Engineer: The target is a DUF2262 domain-containing protein from Capnocytophaga: MKTITSNDLKNNQATILFNENPLTLVLEPDGEPLENTLKLTNSLIPRLNEMDGKAKKYLAKECLDTYNNKIRGEDKARLDLHSFENQLVLDEISFVGDDFMLFFYKGILEDFTWMASSSDGENFDEFDILT

The starting binder is a nanobody, numbered sequentially rather than by an antibody scheme: EVQLQASGGGLVQAGGSLRLSCAASGSLAGLIILAWYRQSPGKERELVAKSIGSRISYADSVKGRFTISNDAAKNTVDLQMNSLKPEDTAVYYCNARRLPGRYAADGEPEVWGQGTQVTVSS

The two are predicted to dock like this:
């Protein structure tokens, strides 16, 4: 994947291909120069496969029991950790300031979005389920 | 429409504590950056503390003394200020700003509360 420059942005956003799917990158400087948020974005891009895997594992660890026992309804099969992870598709990443990122996943259920965020660029430490 | 109301300011001796509260008059649903700013006379408004989800950051001048938190039951974001110094004297403002993107909550992109005066005497 190539380096993203300010010329690649439209409304502080860009779209790239990741695992043959469109991935939207959203930059919110949040009081920093846009340059710092671009640096954050570009530091992630070479590690995107690694971070995608970490986020999926984190979401499965945190959300699987809730999905199986409370969310899925009668029409959907139970999942294990691997099948939960494998059904997630990275759809958008928001980069905030110079150190914060949020990964948004589609899959598993049609109208659900699974969010994991990282405050240190290495580990995911918070999740949310958006409907 | 959401409105923010800051309260809890007042006069306090150096070394004392105050707790500021920022109440919302409507929903703060969605992915929102919550912040406290302050402004001293003749100076520009400066960031004091900020949160987005579990991510919290502080200005260097207040680290270890100030704590930002939210209270979902009261629909407030609070700023606990300990070990206050005369240089903390300012009008304090709370702020809410929505993240952009396809998963941003609907509503106004940014909302400011009315200020609350904090005065720290030596």
């Amino acid at each position: 994947m190539k380096t993203i420059t300010s010329n690649d942005l439209k409304n502080n956003q860009a779209t790239i291909l990741f695992n043959e799917n469109p991935l939207t990158l959203v930059l919110e400087p949040d009081g920093e120069p846009l340059e710092n948020t671009l640096k954050l974005t570009n530091s992630l891009i070479p590690r995107l496969n690694e971070m995608d895997g970490k986020a999926k594992k984190y979401l499965a660890k945190e959300c699987l029991d809730t999905y199986n026992n409370k969310i899925r309804g009668e029409d959907k099969a139970r999942l294990d950790l691997h099948s939960f992870e494998n059904q997630l598709v990275l759809d958008e990443i928001s980069f905030v300031g110079d150190d914060f990122m949020l990964f948004f996943y589609k899959g598993i259920l049609e109208d659900f979005t699974w969010m994991a965020s990282s405050s240190d660029g290495e580990n995911f430490d918070e999740f949310d389920i958006l409907t | 429409e959401v409105q923010l109301q800051a309260s809890g300011g007042g006069l306090v001796q150096a070394g004392g504590s105050l707790r500021l509260s920022c109440a919302a008059s409507g929903s703060l649903a969605g992915l929102i950056i919550l912040a406290w700013y302050r402004q001293s006379p003749g100076k520009e408004r400066e960031l004091v503390a900020k949160s987005i989800g579990s991510r919290i950051s502080y200005a260097d001048s207040v680290k270890g003394r100030f704590t930002i938190s939210n209270d979902a039951a009261k629909n407030t974001v609070d700023l606990q200020m300990n070990s206050l110094k005369p240089e903390d004297t300012a009008v304090y403002y709370c702020n809410a700003r929505r993240l952009p993107g396809r998963y941003a909550a609907d509503g106004e992109p940014e909302v400011w509360g009315q200020g609350t005066q904090v005065t720290v005497s030596s």

How does it sit?

Analyst: Every structure and binding effect here comes from prediction, not laboratory measurement. The nanobody lies across strands bearing hydrophobic and acidic residues. Its L31, I52, L99 and Y103 cover the target's V96, F100, L102 and F104. Around them, its K50, R55, R97 and R102 form salt bridges with the target's E28, D30, D91, E92 and D99.

Engineer: The first step is I52L/R102K. In CDR2, I52 rests on the target's F100; in CDR3, R102 bonds to the target's T24, D91 and E92. Would this likely compromise the hold?

Analyst: Unlikely; the predicted hold tightens greatly, and this becomes the parent sequence. L52 reaches the target's V96 as well as F100, while K102 keeps the D91 salt bridge and makes a backbone hydrogen bond to E92. Leucine may fit the hydrophobic patch better, but neither change is tested alone.

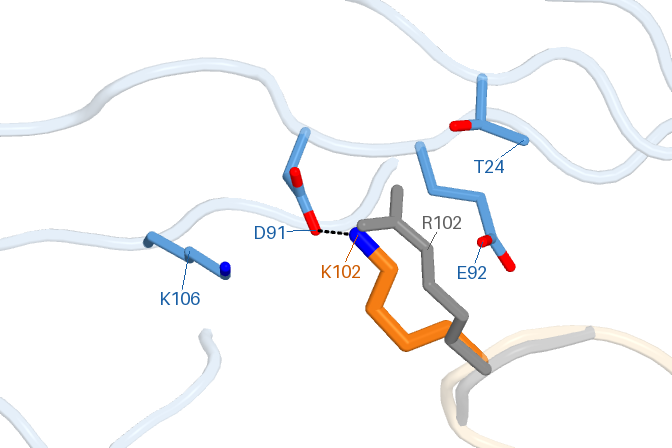
R102K near the target's T24, D91 and E92, with the old side chain gray, the new one orange and target residues blue. In every panel, a dashed line is a polar contact in that particular model; the text goes by what most predictions agree on, which may be fewer bonds.

Engineer: In the parent sequence, S54 hydrogen-bonds to the target's E126, R55 pairs with its D30 and D99, and Y103 bonds to its D91 while lying against F104. How would you characterise the impact of S54K/R55A/Y103F?

Analyst: The modelled bound state is destabilised. F103 still packs but has no hydroxyl for the target's D91, and A55 gives up both salt bridges. The binder's K50 picks up D99, apparently without making up for those polar losses.

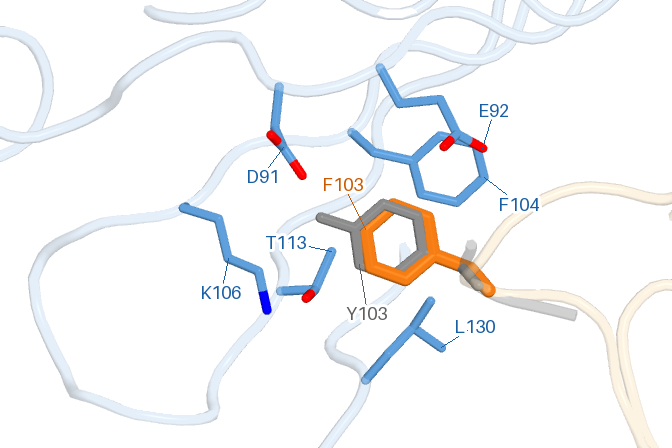
Y103F beside the target's D91, E92, F104 and K106.

Engineer: Does S54Q/R55S/Y103S, at those same three contact positions, do anything to binding?

Analyst: Yes, predicted binding weakens sharply and the pose shifts. S55 bonds to the target's S117 and D125 instead, Q54 keeps a backbone bond to E126, and S103 has no lasting contact. Removing both a charged anchor and an aromatic ring probably costs too much.

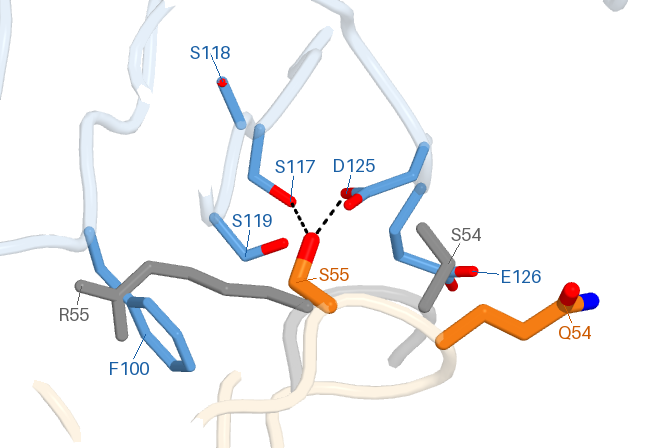
R55S and S54Q near the target's F100, S117, D125 and E126, with the old binder laid onto the new pose.

Engineer: G53 in CDR2 grazes the target's E126, and G101 in CDR3 grazes its Q13, V26 and E92. Say whether G53A/G101W raises binding.

Analyst: It doesn't; the prediction drops steeply. Neither new side chain makes more than glancing contact, and the binder's P100 comes off the target's V26 and E28. One or both glycines may allow a loop shape that larger residues disturb.

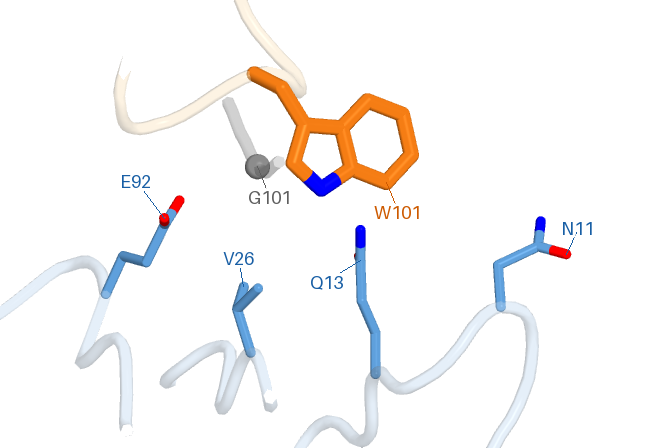
G101W near the target's Q13, V26 and E92.

Engineer: P100 sits against the target's V26 and E28, next to the lightly touching G101. Classify P100N/G101R as affinity-enhancing, affinity-reducing or neutral.

Analyst: Strongly affinity-reducing, as modelled. The nanobody adopts a different pose, with N100 on the target's F100 and R101 pairing with its E126. The proline and glycine may shape CDR3 for the original pose, and a new salt bridge elsewhere doesn't compensate.

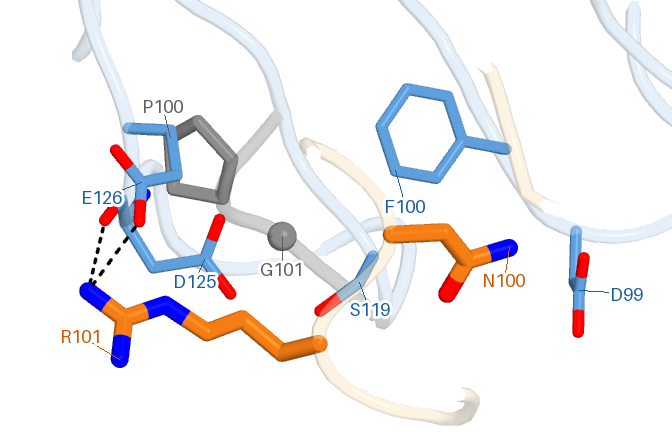
G101R and P100N near the target's F100, D125 and E126, with the old binder laid onto the new pose.

Engineer: L52 and R55 both cover the target's V96 and F100, R55 adds two salt bridges, and Y103 bonds to the target's D91. Does L52Q/R55K/Y103F retain, exceed or fall short of the parent sequence's binding?

Analyst: It is predicted to fall far short. No reliable placement emerges, so there are no new contacts to read. A polar glutamine on a hydrophobic patch is one plausible cost, the missing hydroxyl another.

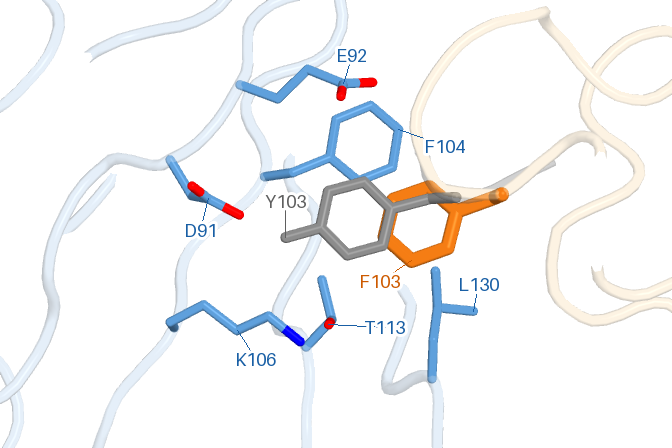
Y103F with the target's D91, E92, F104 and T113.

Engineer: Would L52Q/G53K/R97I likely compromise the hold? It alters that same leucine, the glycine near the target's E126, and the CDR3 arginine paired with the target's E28 and D30.

Analyst: Yes, the expected hold is badly compromised, and the pose is again uncertain. Isoleucine cannot replace the arginine's salt bridges, though either CDR2 change could also be responsible.

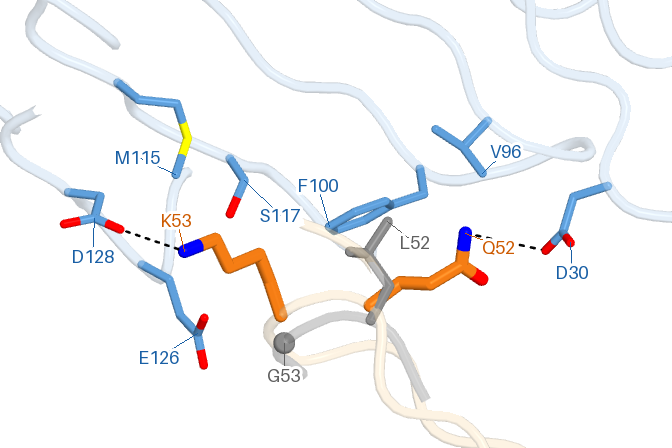
L52Q and G53K near the target's V96, F100 and E126.

Engineer: G30 in the binder's CDR1 has no stable contact, while its L99 lies on the target's E28 and V96. What does G30N/L99A do to the bound state?

Analyst: It is heavily destabilised in the prediction. The pose shifts: N30 bonds to the backbone of the target's T131, A99 moves to F104, and the binder's K50 loses its hydrogen bond to D30. Leucine's bulk may help keep the nanobody in register.

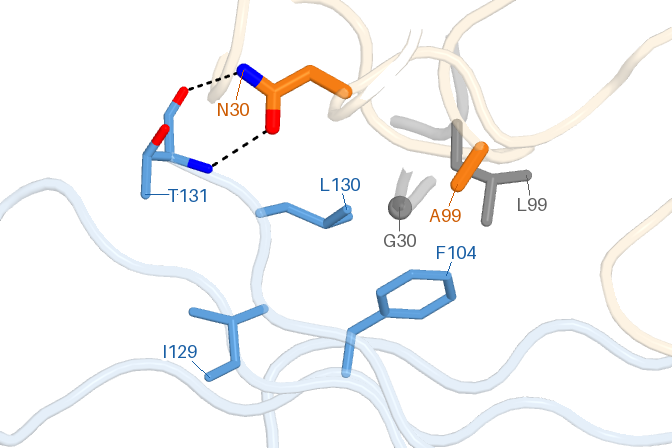
L99A and G30N near the target's F104 and T131, with the old binder laid onto the new pose.

Engineer: K50 holds the target's D30 by a salt bridge and a bond to its backbone, and P100 rests on the target's V26 and E28. Does K50H/P100V affect binding at all?

Analyst: Yes, computed binding is much weaker. H50 touches the target's D30 but makes neither bond, and V100 only brushes V26 and E28. Histidine is shorter and mostly uncharged, so probably a poor partner here, while valine lacks proline's backbone constraint.

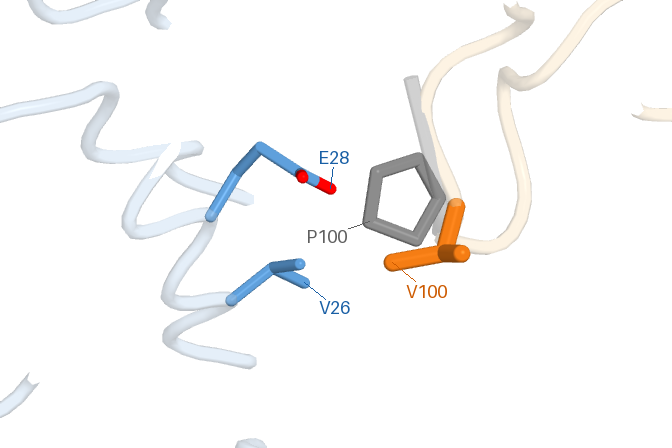
P100V beside the target's V26 and E28.

Engineer: L31 in CDR1 contacts the target's F104, S54 bonds to its E126, and E108 in CDR3 has no regular partner. Say whether L31P/S54R/E108P raises binding.

Analyst: It does in the prediction, and this becomes the parent sequence. P31 packs against the target's L102 and F104. R54 lies along D125 and E126, hydrogen-bonding through backbone atoms, while P108 stays off the target. Wider packing or stiffer loops could explain the gain, but the three changes share the credit.

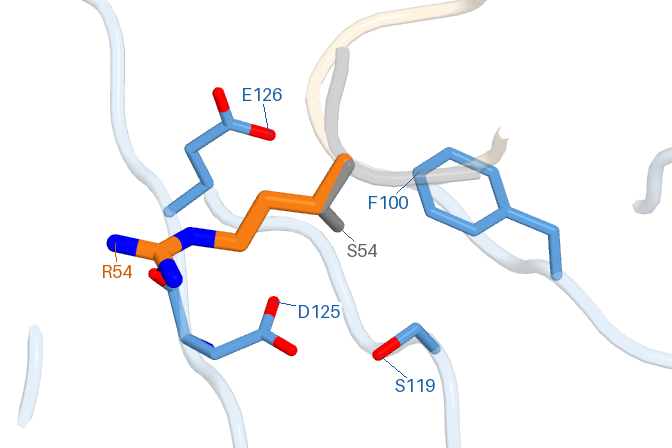
S54R beside the target's D125 and E126.

Engineer: The binder's A29 in CDR1, and A104 and D106 in CDR3, make no sustained contact. How would you classify A29Y/A104S/D106P?

Analyst: About neutral for predicted affinity, so it isn't kept. Y29 just skims the target's T131 and the other two stay clear, which probably leaves the interface much as it was.

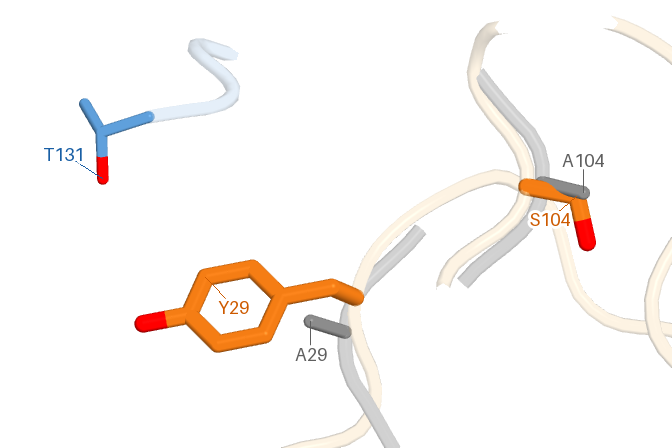
A29Y and A104S, with the target's T131.

Engineer: R54 lies on the target's D125 and E126, R97 pairs with its E28 and D30, and K102 with its D91. Does R54Q/R97K/K102Y match the parent sequence's binding?

Analyst: It is expected to fall short. Q54 preserves the backbone hydrogen bonds, but K97 reaches only the target's E28, and Y102 loses the D91 salt bridge. Reduced charge pairing with this acidic surface is a likely cause.

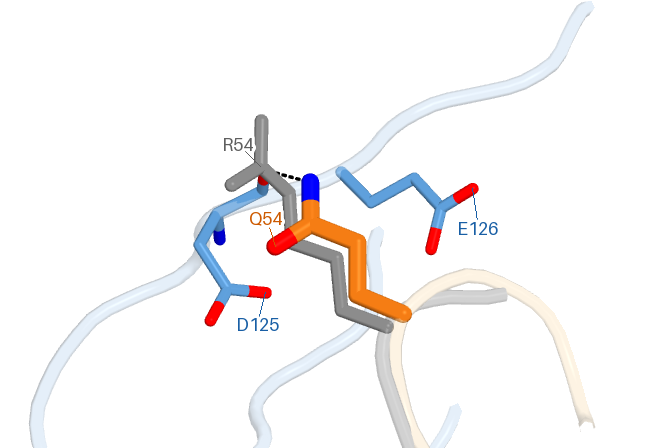
R54Q beside the target's D125 and E126.

Engineer: Would K50R/P100K likely compromise the hold? K50 bonds to the target's D30, and P100 covers its V26 and E28.

Analyst: Yes, the modelled hold loosens. R50 keeps both bonds to the target's D30, whereas K100 brushes several residues without settling on any. That points to the lost proline, though it isn't isolated.

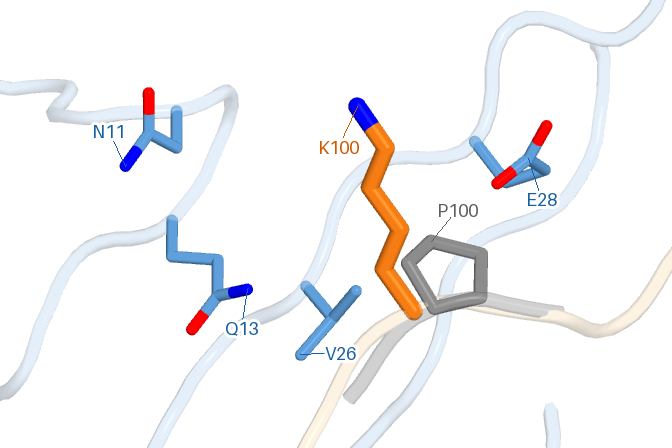
P100K near the target's N11, Q13, V26 and E28.

Engineer: The binder's I32 in CDR1 and A104 in CDR3 have no consistent contacts. What is the impact of I32H/A104S?

Analyst: The predicted bound state is essentially unaltered, and the parent sequence stays. Neither new residue engages the target, which may be why they matter little. The binder's L99 adds contact with the target's L102, to no clear benefit.

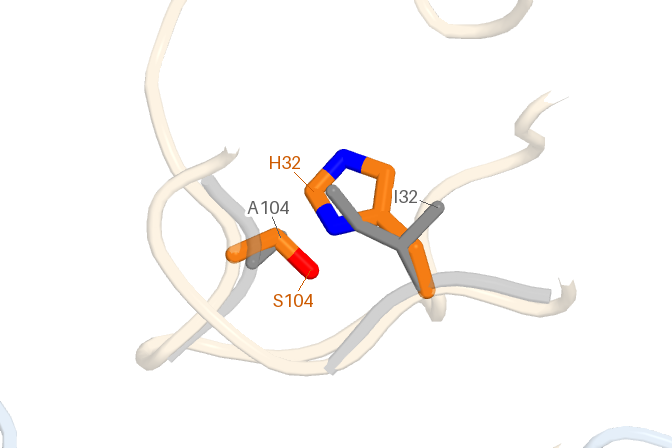
I32H and A104S, with no target residue close enough to draw.

Engineer: A29 and, in CDR3, R98 also lack firm contact with the target. Does A29Y/R98K do anything to binding?

Analyst: Not really; it is computed to be about neutral and isn't kept. Neither Y29 nor K98 finds a steady partner, so these positions seem tolerant of such changes.

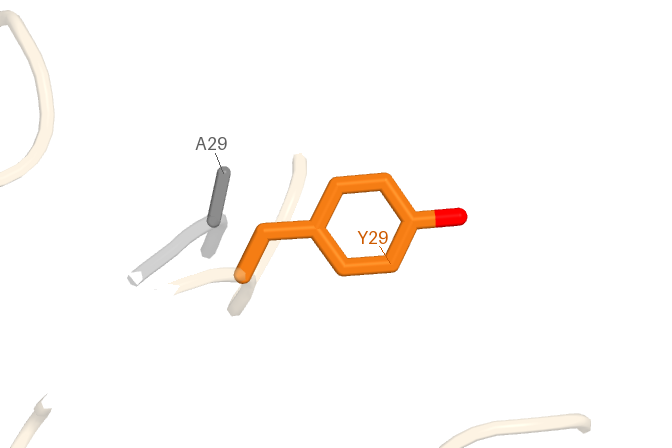
A29Y, with no target residue near enough to show.

Engineer: Which design is best overall?

Analyst: The one carrying L31P/I52L/S54R/R102K/E108P, predicted to bind far better than the start, with a confidently modelled interface: EVQLQASGGGLVQAGGSLRLSCAASGSLAGPIILAWYRQSPGKERELVAKSLGRRISYADSVKGRFTISNDAAKNTVDLQMNSLKPEDTAVYYCNARRLPGKYAADGPPEVWGQGTQVTVSS

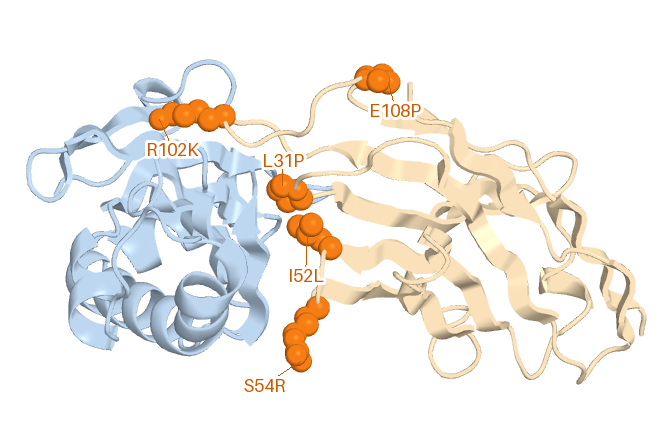
The final complex, with the target pale blue, the binder pale orange and side chains that differ from the start as orange spheres.

Engineer: So what does this target want from a binder?

Analyst: The predictions favor hydrophobic packing ringed by positive charge. The binder's P31, L52, L99 and Y103 cover the target's V96, F100, L102 and F104, and its P100 sits on V26 and E28. Long basic side chains meet the target's acids: K50 pairs with D30, R55 with D30 and D99, R97 with E28 and D30, and K102 with D91, which also takes a hydrogen bond from Y103. The binder's R54 extends the interface along D125 and E126.

Since the changes come in groups, single-position lessons remain inferences. The predictions argue against stripping those charges, shrinking L99, making position 52 polar, or replacing the binder's G53, P100, G101 or Y103. Substitutions at its peripheral positions 29, 32, 98, 104 and 106 appear tolerated but bring no clear predicted gain.